Client: The target is a tellurite resistance TerB family protein from Bacteroidota.

Target sequence: MGIFDKFFKNASSESKFVYTPKSEQEAWVAILYACAGAEGNVSDVEIEKISSVVVLKTLFNPYKTQLVPTLFKPVIDAFKQVGSKALIDSSAPLIADENKATLFCLVFDLLLADGTLGEGEKEIAEYLIEKLNLDSGIAEKIIEVLLIKNKYAVVIRG

Starting minibinder: DDDDDDDEELAKIEAITMIIVALNDTEGNFDRVDALLDDLSRRYSPSVVEVARRFADRYRRRFER

A model of the two together, with the target as the first chain:
């Protein structure tokens, strides 16, 4: 027991933030944002792509007039508190089985968007596959097709 | 620092979302998009407006074809 424990006891209590998405739509945004932010700040290109998914897919039609306060703000606030893996942990169970492959496809396409696939992005994609319980054969086909699509546009690091 | 970056990030999402909605509702009505960009320039930082403007310009080229 160190001399600083009484000072950090309150800080530790304040860091126990629990995030629980309120809808599948919020869980989609949380997973997309968590994966984009896995290696640091979310880039402008990644913000654009996430926003496009949310605005253009009919899944989000119930939230059209309040997308930012209802979906994005709680996700971004939670990301600051708990980070990428915790967002995925709390969000993956809310994703309908029939949507899992679509969401992974969107995530992996997003991770390729800035032209570089780094170690952190590979790790978070693998983590997502596991937490979604996505069929590995389907996941491999998605990865293969998107790497084919992005030949000469993406540098693999690591 | 990082908190300030997150606040600006949310503003970029807000601005981009408004542009996408306007583009999706329009059938080439870029006067409405241009008016929105002018409004954003009065309310948001230059970095936020630049992201929104760059996005709108890319989208406009796809609609004019």
């Amino acid at each position: 027991m160190g001399i600083f424990d009484k000072f950090f006891k309150n800080a530790s209590s304040e860091s126990k933030f629990v995030y629980t998405p309120k809808s599948e739509q919020e869980a989609w945004v949380a997973i997309l944002y968590a994966c984009a932010g896995a290696e640091g700040n979310v880039s402008d290109v990644e913000i654009e792509k996430i926003s496009s998914v949310v605005v253009l897919k009919t899944l989000f039609n119930p939230y059209k007039t309040q997308l930012v306060p209802t979906l994005f703000k709680p996700v971004i606030d939670a990301f600051k508190q708990v980070g990428s893996k915790a967002l995925i942990d709390s969000s993956a169970p809310l994703i309908a089985d029939e949507n899992k492959a679509t969401l992974f496809c969107l995530v992996f396409d997003l991770l390729l968007a800035d032209g570089t696939l780094g170690e952190g992005e590979k790790e978070i994609a693998e983590y997502l596959i596991e937490k979604l319980n996505l069929d590995s054969g389907i996941a491999e086909k998605i990865i293969e097709v998107l790497l084919i699509k992005n030949k000469y546009a993406v540098v693999i690091r690591g | 620092d990082d908190d300030d970056d997150d606040d600006e990030e949310l503003a970029k999402i807000e601005a981009i979302t408004m542009i996408i909605v306007a583009l999706n509702d329009t059938e080439g009505n870029f006067d409405r998009v241009d008016a929105l960009l002018d409004d954003l320039s009065r309310r948001y930082s230059p970095s936020v407006v630049e992201v929104a403007r760059r996005f709108a310009d890319r989208y406009r080229r796809r609609f004019e074809r």

Consultant: All the structures and outcomes here are model predictions, and none has been tested experimentally.

Client: Should the E9I variant bind worse than the starting design?

Consultant: No, it is predicted to bind better and becomes the working design. In the binder's first helix, E9 touches target Y33 and I47 and hydrogen-bonds to Y33. Isoleucine keeps only the I47 contact, but a nonpolar side chain may suit this greasy patch better than a charged one.

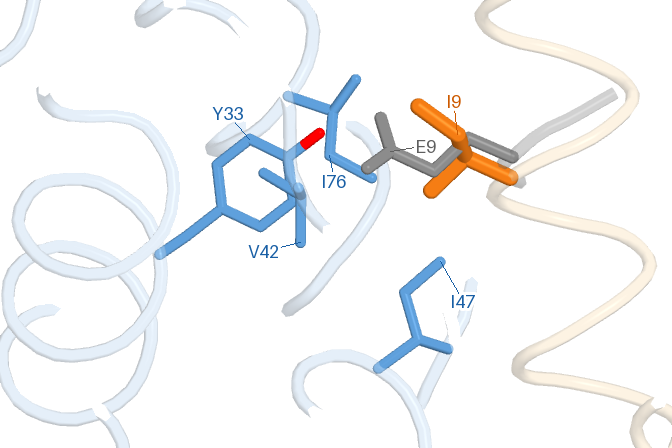
E9I near target Y33 and I47, with the old side chain gray, the new one orange and target residues blue. The close-ups each come from a single predicted structure, whose polar contacts are dashed; only those that persist from model to model count as bonds in the text.

Client: Is the variant with D1N, I13F and R42K a downgrade from that?

Consultant: No, a predicted upgrade, and all three edits carry forward. In helix 1, I13 touches only target F72, whereas phenylalanine also reaches Y33, I47, I50 and I76. Binder positions 1 and 42 make no lasting contact, so filling this hydrophobic pocket is the likeliest cause, though that edit is not isolated.

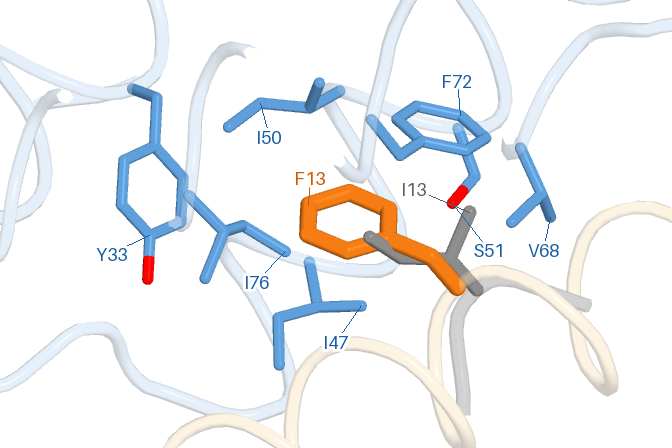
I13F among target Y33, I47, I50, F72 and I76.

Client: Do D6H, F13V and R58K tighten or loosen the modelled complex?

Consultant: They loosen it greatly and are dropped. Binder H6 gains a hydrogen bond to target D77, and binder K58 keeps the salt bridge to target E48. Valine at 13, however, reaches only target F72, probably leaving much of the pocket empty.

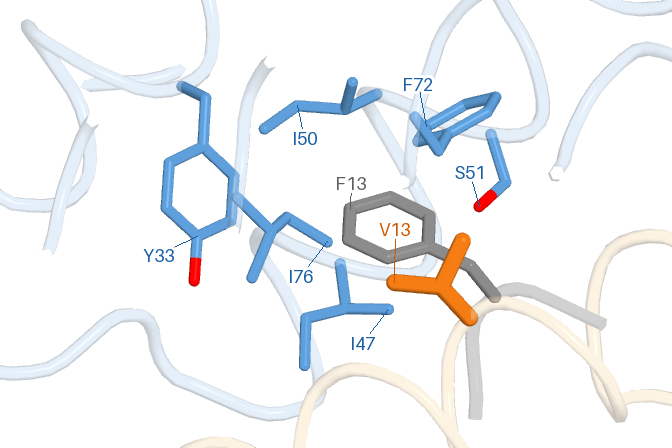
F13V with target Y33, I47, I50 and F72.

Client: Should we expect weaker binding from D6A?

Consultant: No, predicted binding is about the same, so D6 stays. This first-helix position trades contact with target I76 for K80, suggesting that the aspartate is not essential.

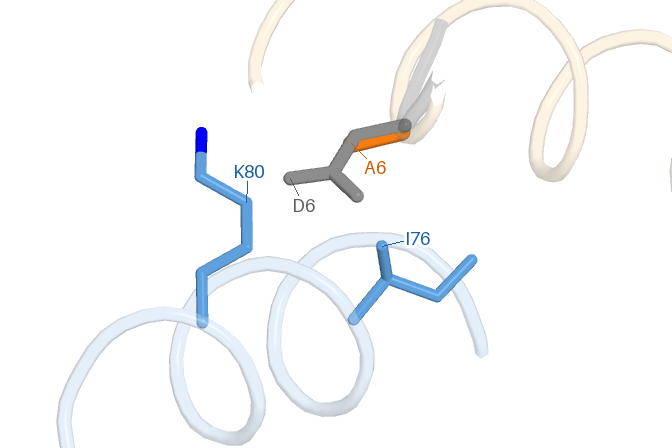
D6A beside target I76 and K80.

Client: Would R54K, R61E and F63Y count as a step down?

Consultant: No, a predicted step up, and they join the working design. All lie in binder helix 3. R54 only grazes target D44, lysine loses that touch, and the other two positions have no steady contact before or after. The contacts do not explain the gain.

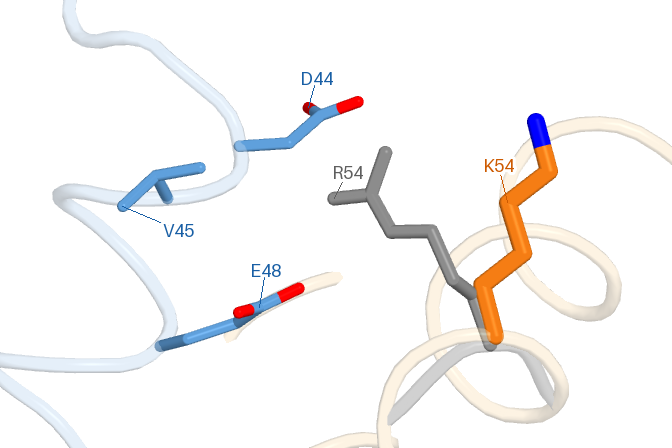
R54K near target D44, V45 and E48.

Client: Is the modelled complex tighter or looser with D3S, F13Y and V21M?

Consultant: Looser, so the working design stands. Along helix 1, serine at 3 loses a salt bridge to target K80, while methionine at 21 rests against target V55 and K64. Tyrosine keeps the pocket contacts of binder F13 but brings a hydroxyl into nonpolar surroundings. Either that or the lost bridge could be responsible.

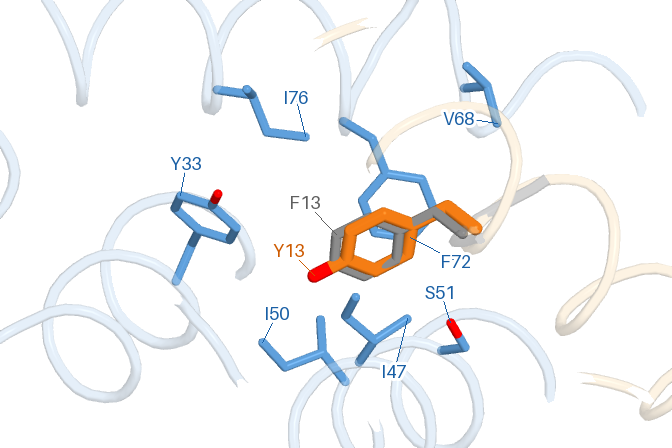
F13Y among target Y33, I47, I50, F72 and I76.

Client: Should the variant with I9W, T17N and V51N bind worse than the working design?

Consultant: Yes, it is predicted to bind far worse and is discarded. In helix 1, T17 fits against target S51, V55, L67 and F72, while asparagine offers only a hydrogen bond to S51. Binder position 9 switches from target Y33 to I47, and binder position 51 loses its hold on target D44. Lost nonpolar contact at 17 plausibly contributes.

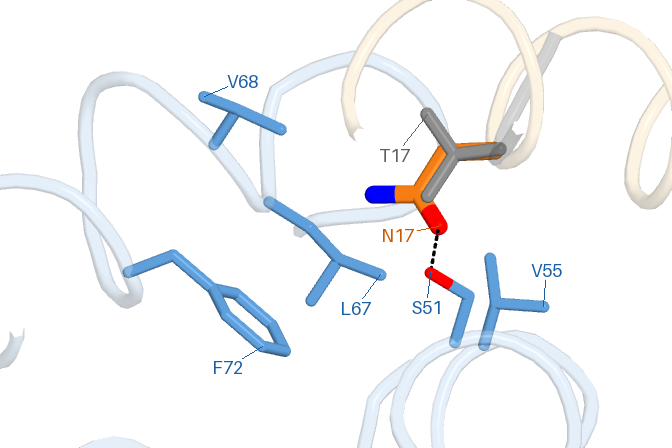
T17N with target S51, V55, L67 and F72.

Client: Is V21I a downgrade?

Consultant: No, essentially a lateral move in the predictions, so V21 stays. Valine just brushes target V55, and isoleucine meets it more fully without evident benefit.

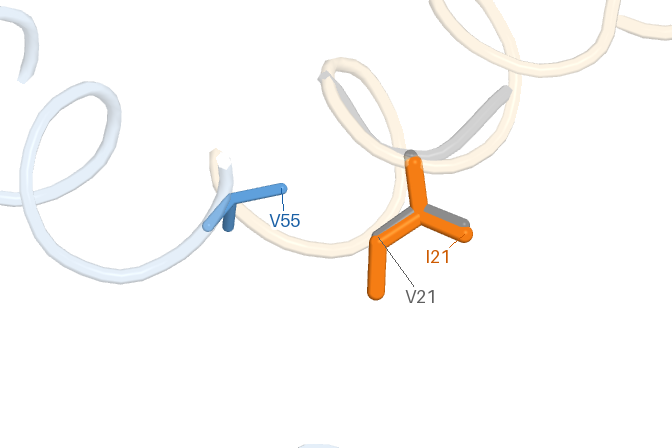
V21I beside target V55.

Client: In the model, do L10W, I16K and T17L tighten or loosen the complex?

Consultant: They loosen it severely, leaving no reliable binding arrangement, and are not kept. In the working design, L10 nestles among target V68, F72, K73 and I76, and binder I16 lies against target E48 and S51. Extra bulk at 10 and 17 or charge at 16 might disrupt this face of helix 1, but there are no trustworthy new contacts to judge by.

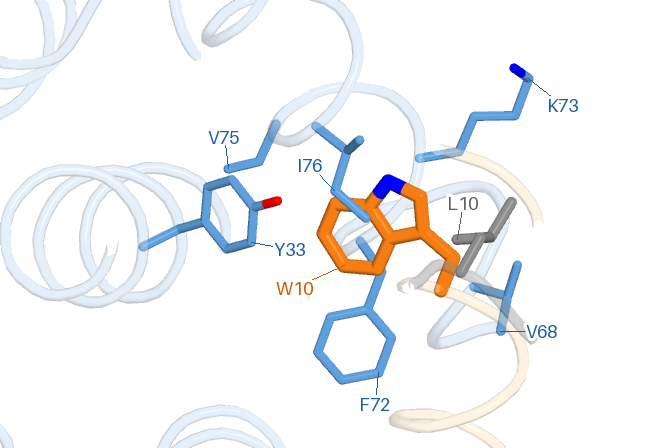
L10W overlaid on the earlier design's pose, near target V68, F72, K73 and I76.

Client: Should T17V, V21M and F55N weaken binding?

Consultant: Yes, predicted binding is worse, so they are set aside. Valine at 17 keeps target V55 and F72 but loses S51 and L67, although methionine at 21 reaches target K64 and L67. In helix 3, asparagine at 55 still touches target E48 and adds a hydrogen bond. Losing the threonine hydroxyl or the aromatic ring may matter, as may adding the methionine.

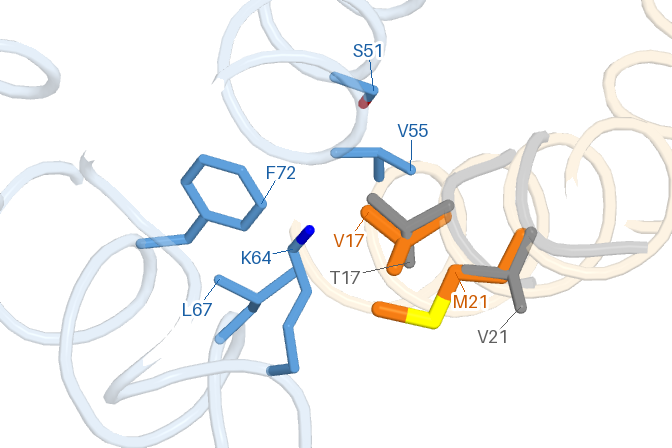
T17V and V21M with target S51, V55, K64, L67 and F72.

Client: Should R58W be considered a downgrade?

Consultant: Yes, a predicted downgrade, so R58 stays. This third-helix arginine forms a salt bridge with target E48, whereas tryptophan finds no stable contact. As the edit comes alone, it suggests that the charge pairing is useful.

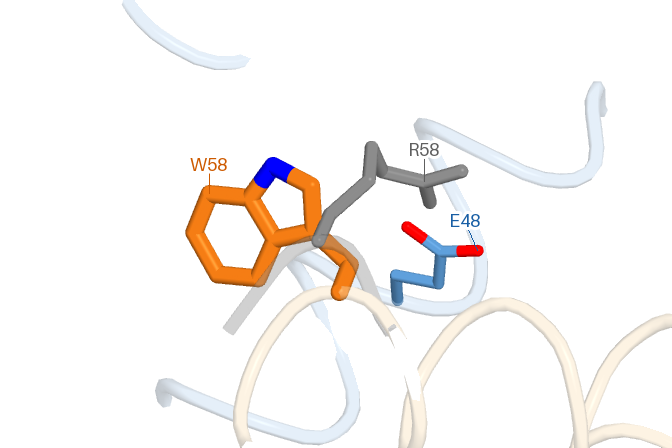
R58W near target E48.

Client: Which way do D6N, F13Y and T17F move the modelled complex?

Consultant: They make it much looser and are rejected. Asparagine at 6 loses a salt bridge to target K80, and tyrosine at 13 loses target Y33. Phenylalanine at 17 trades target V55 for V54 and V68, while binder I20 lets go of target S51 and S52. The large ring may prop the helix away, though the edits cannot be separated.

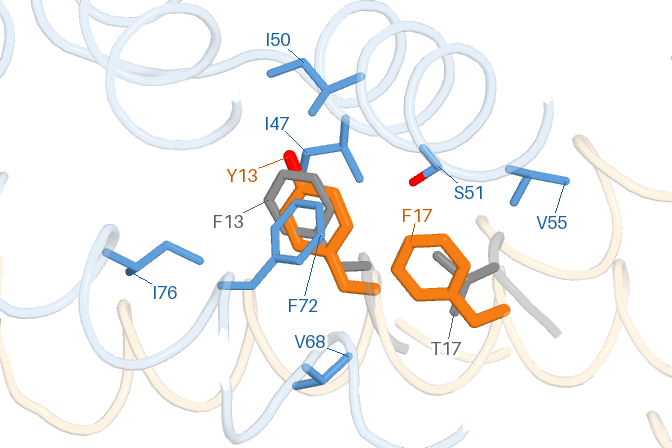
F13Y and T17F with target I47, S51, V55, V68 and F72.

Client: Should the L10K, I20V and R58K variant bind worse?

Consultant: Yes, far worse by prediction, so nothing carries forward. Lysine at 10 gains a salt bridge to target D77 but gives up V68, F72 and K73. Further along helix 1, I20 touches target S51, S52, V55 and L56, while valine keeps only V55. Binder K58 also loses target E48 here. The new bridge apparently cannot repay these losses.

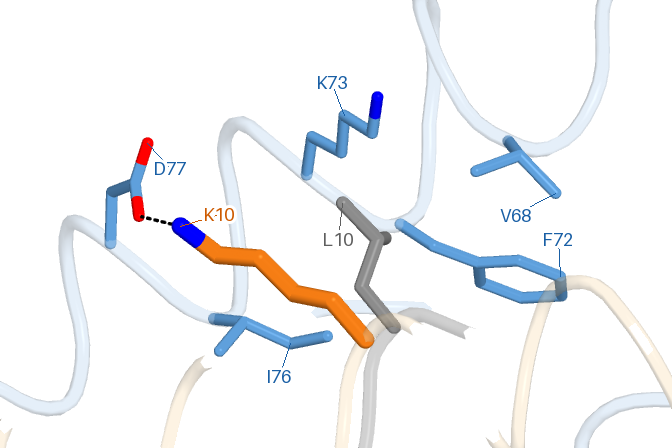
L10K with target V68, F72, K73, I76 and D77.

Client: Is V51S a step down?

Consultant: No, a predicted sideways step, and it is not adopted. In helix 3, V51 leans on target D44. Serine hydrogen-bonds to it instead, while binder I16 loses contact with target S51.

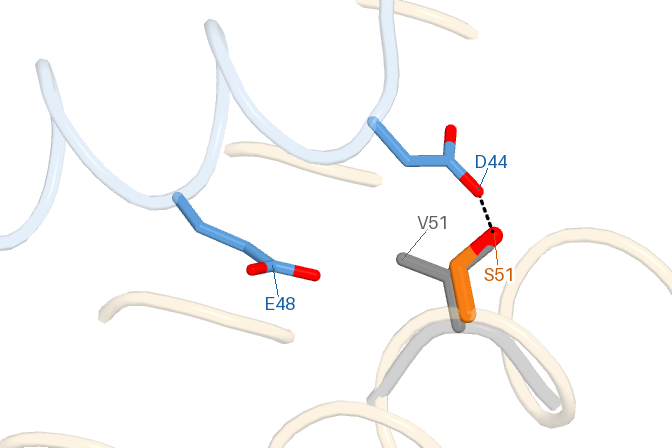
V51S near target D44 and E48.

Client: Does V51I tighten or loosen the complex?

Consultant: Neither; the modelled complex is about as stable, and V51 stays. Isoleucine extends the contact from target D44 to I47 and E48, so touching more residues need not improve a design.

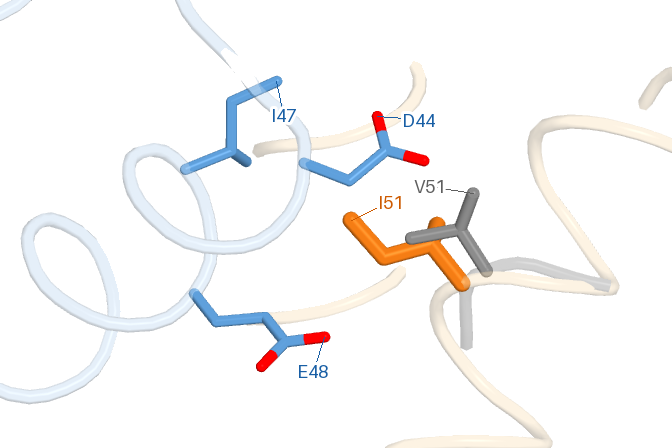
V51I near target D44, I47 and E48.

Client: Should we expect worse binding with K12H, F13L and I20F?

Consultant: Yes, predicted binding is far worse, with no dependable placement of the binder, and the edits are dropped. In helix 1, K12 had formed a salt bridge with target D44 and touched I47. Removing that charge, shrinking the pocket residue at 13 and enlarging 20 could each contribute.

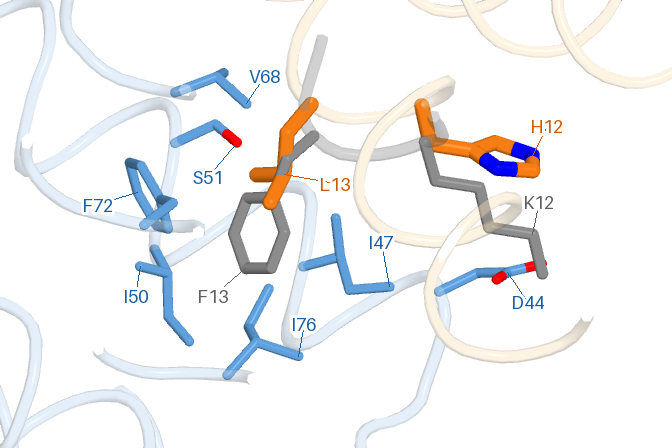
F13L and K12H with target D44, I47, I50 and F72.

Client: Is F13W alone a downgrade?

Consultant: Yes, a large predicted downgrade, so F13 stays. Tryptophan touches the same pocket residues and adds a hydrogen bond to target S51, but the binder shifts. Despite some new contacts elsewhere, binder D3 and D6 lose their salt bridges to target K80, and binder L10 loses target V68. The larger ring seems not to fit without displacing the helix.

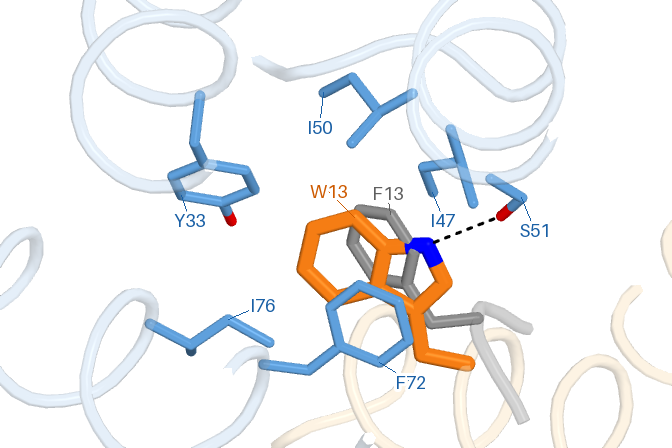
F13W among target Y33, I47, I50, S51, F72 and I76.

Client: In the model, does Y59V tighten or loosen the complex?

Consultant: It tightens the modelled complex and enters the working design. Neither tyrosine nor valine at this third-helix position has a lasting contact with the target, so the contacts offer no explanation.

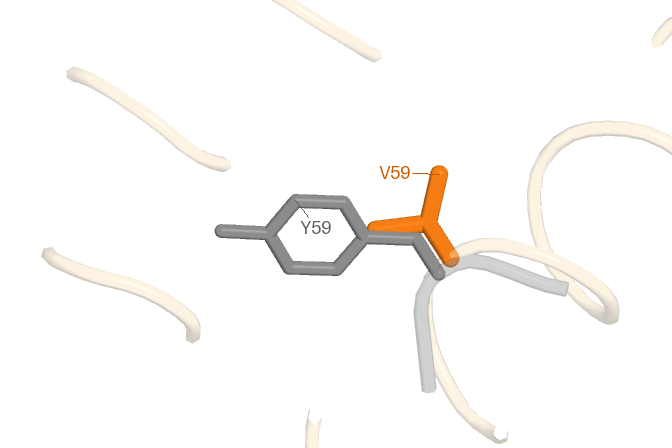
Y59V, with no target residue close enough to be drawn.

Client: Should the variant with I9R, E14Y and I16Q bind worse?

Consultant: Yes, it is predicted to bind far worse, settles into no convincing position and is discarded. Beforehand, binder I9 touches target Y33, binder E14 touches target V68, and binder I16 touches target E48 and S51. Making both isoleucines polar plausibly erodes the hydrophobic face of helix 1, but E14Y may share the blame.

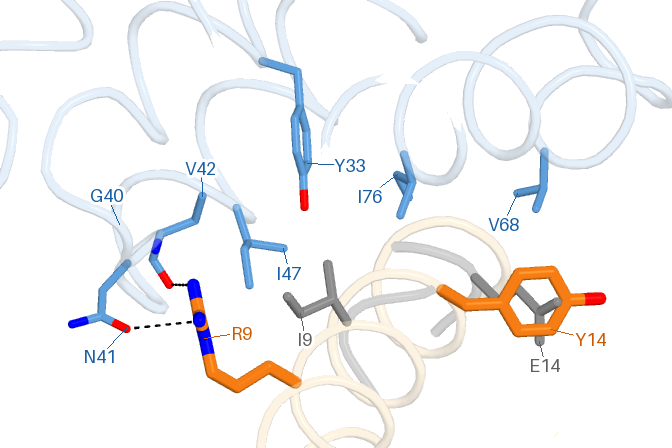
I9R and E14Y with target Y33, I47, V68 and I76.

Client: Which design is best overall?

Consultant: The working design with D1N, E9I, I13F, R42K, R54K, Y59V, R61E and F63Y. It is predicted to bind far better than the start, with a confidently modelled interface.

Final sequence: NDDDDDDEILAKFEAITMIIVALNDTEGNFDRVDALLDDLSKRYSPSVVEVARKFADRVRERYER

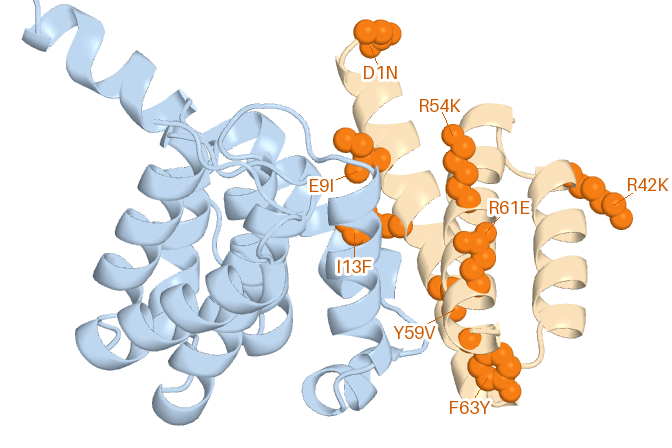
The final complex, with the target pale blue, the binder pale orange and side chains that differ from the start as orange spheres.

Client: What does this target want from a binder?

Consultant: The predictions favor a largely hydrophobic face on helix 1, centered on phenylalanine at 13 in the pocket of target Y33, I47, I50, F72 and I76. Around it they favor isoleucine at 9, leucine at 10, isoleucine at 16 and 20, and a compact threonine at 17, although the evidence for 10, 16, 17 and 20 comes only from combined edits.

Complementary charges border that face. Binder R58 pairs with target E48, binder K12 with target D44, binder D3 and D6 with target K80, and binder D25 with target K64. Of these, R58 has the most direct support, while D6 appears dispensable. Binder positions 21 and 51 tolerate some modest changes, and some gains in helix 3 arise without steady target contact.

The predictions argue against tryptophan at 13 or 58. Less directly, they disfavor a smaller or hydroxyl-bearing side chain at 13, extra bulk at 17, and charges in place of the hydrophobic face. A new hydrogen bond or salt bridge does not rescue any variant here that disturbs the central nonpolar fit.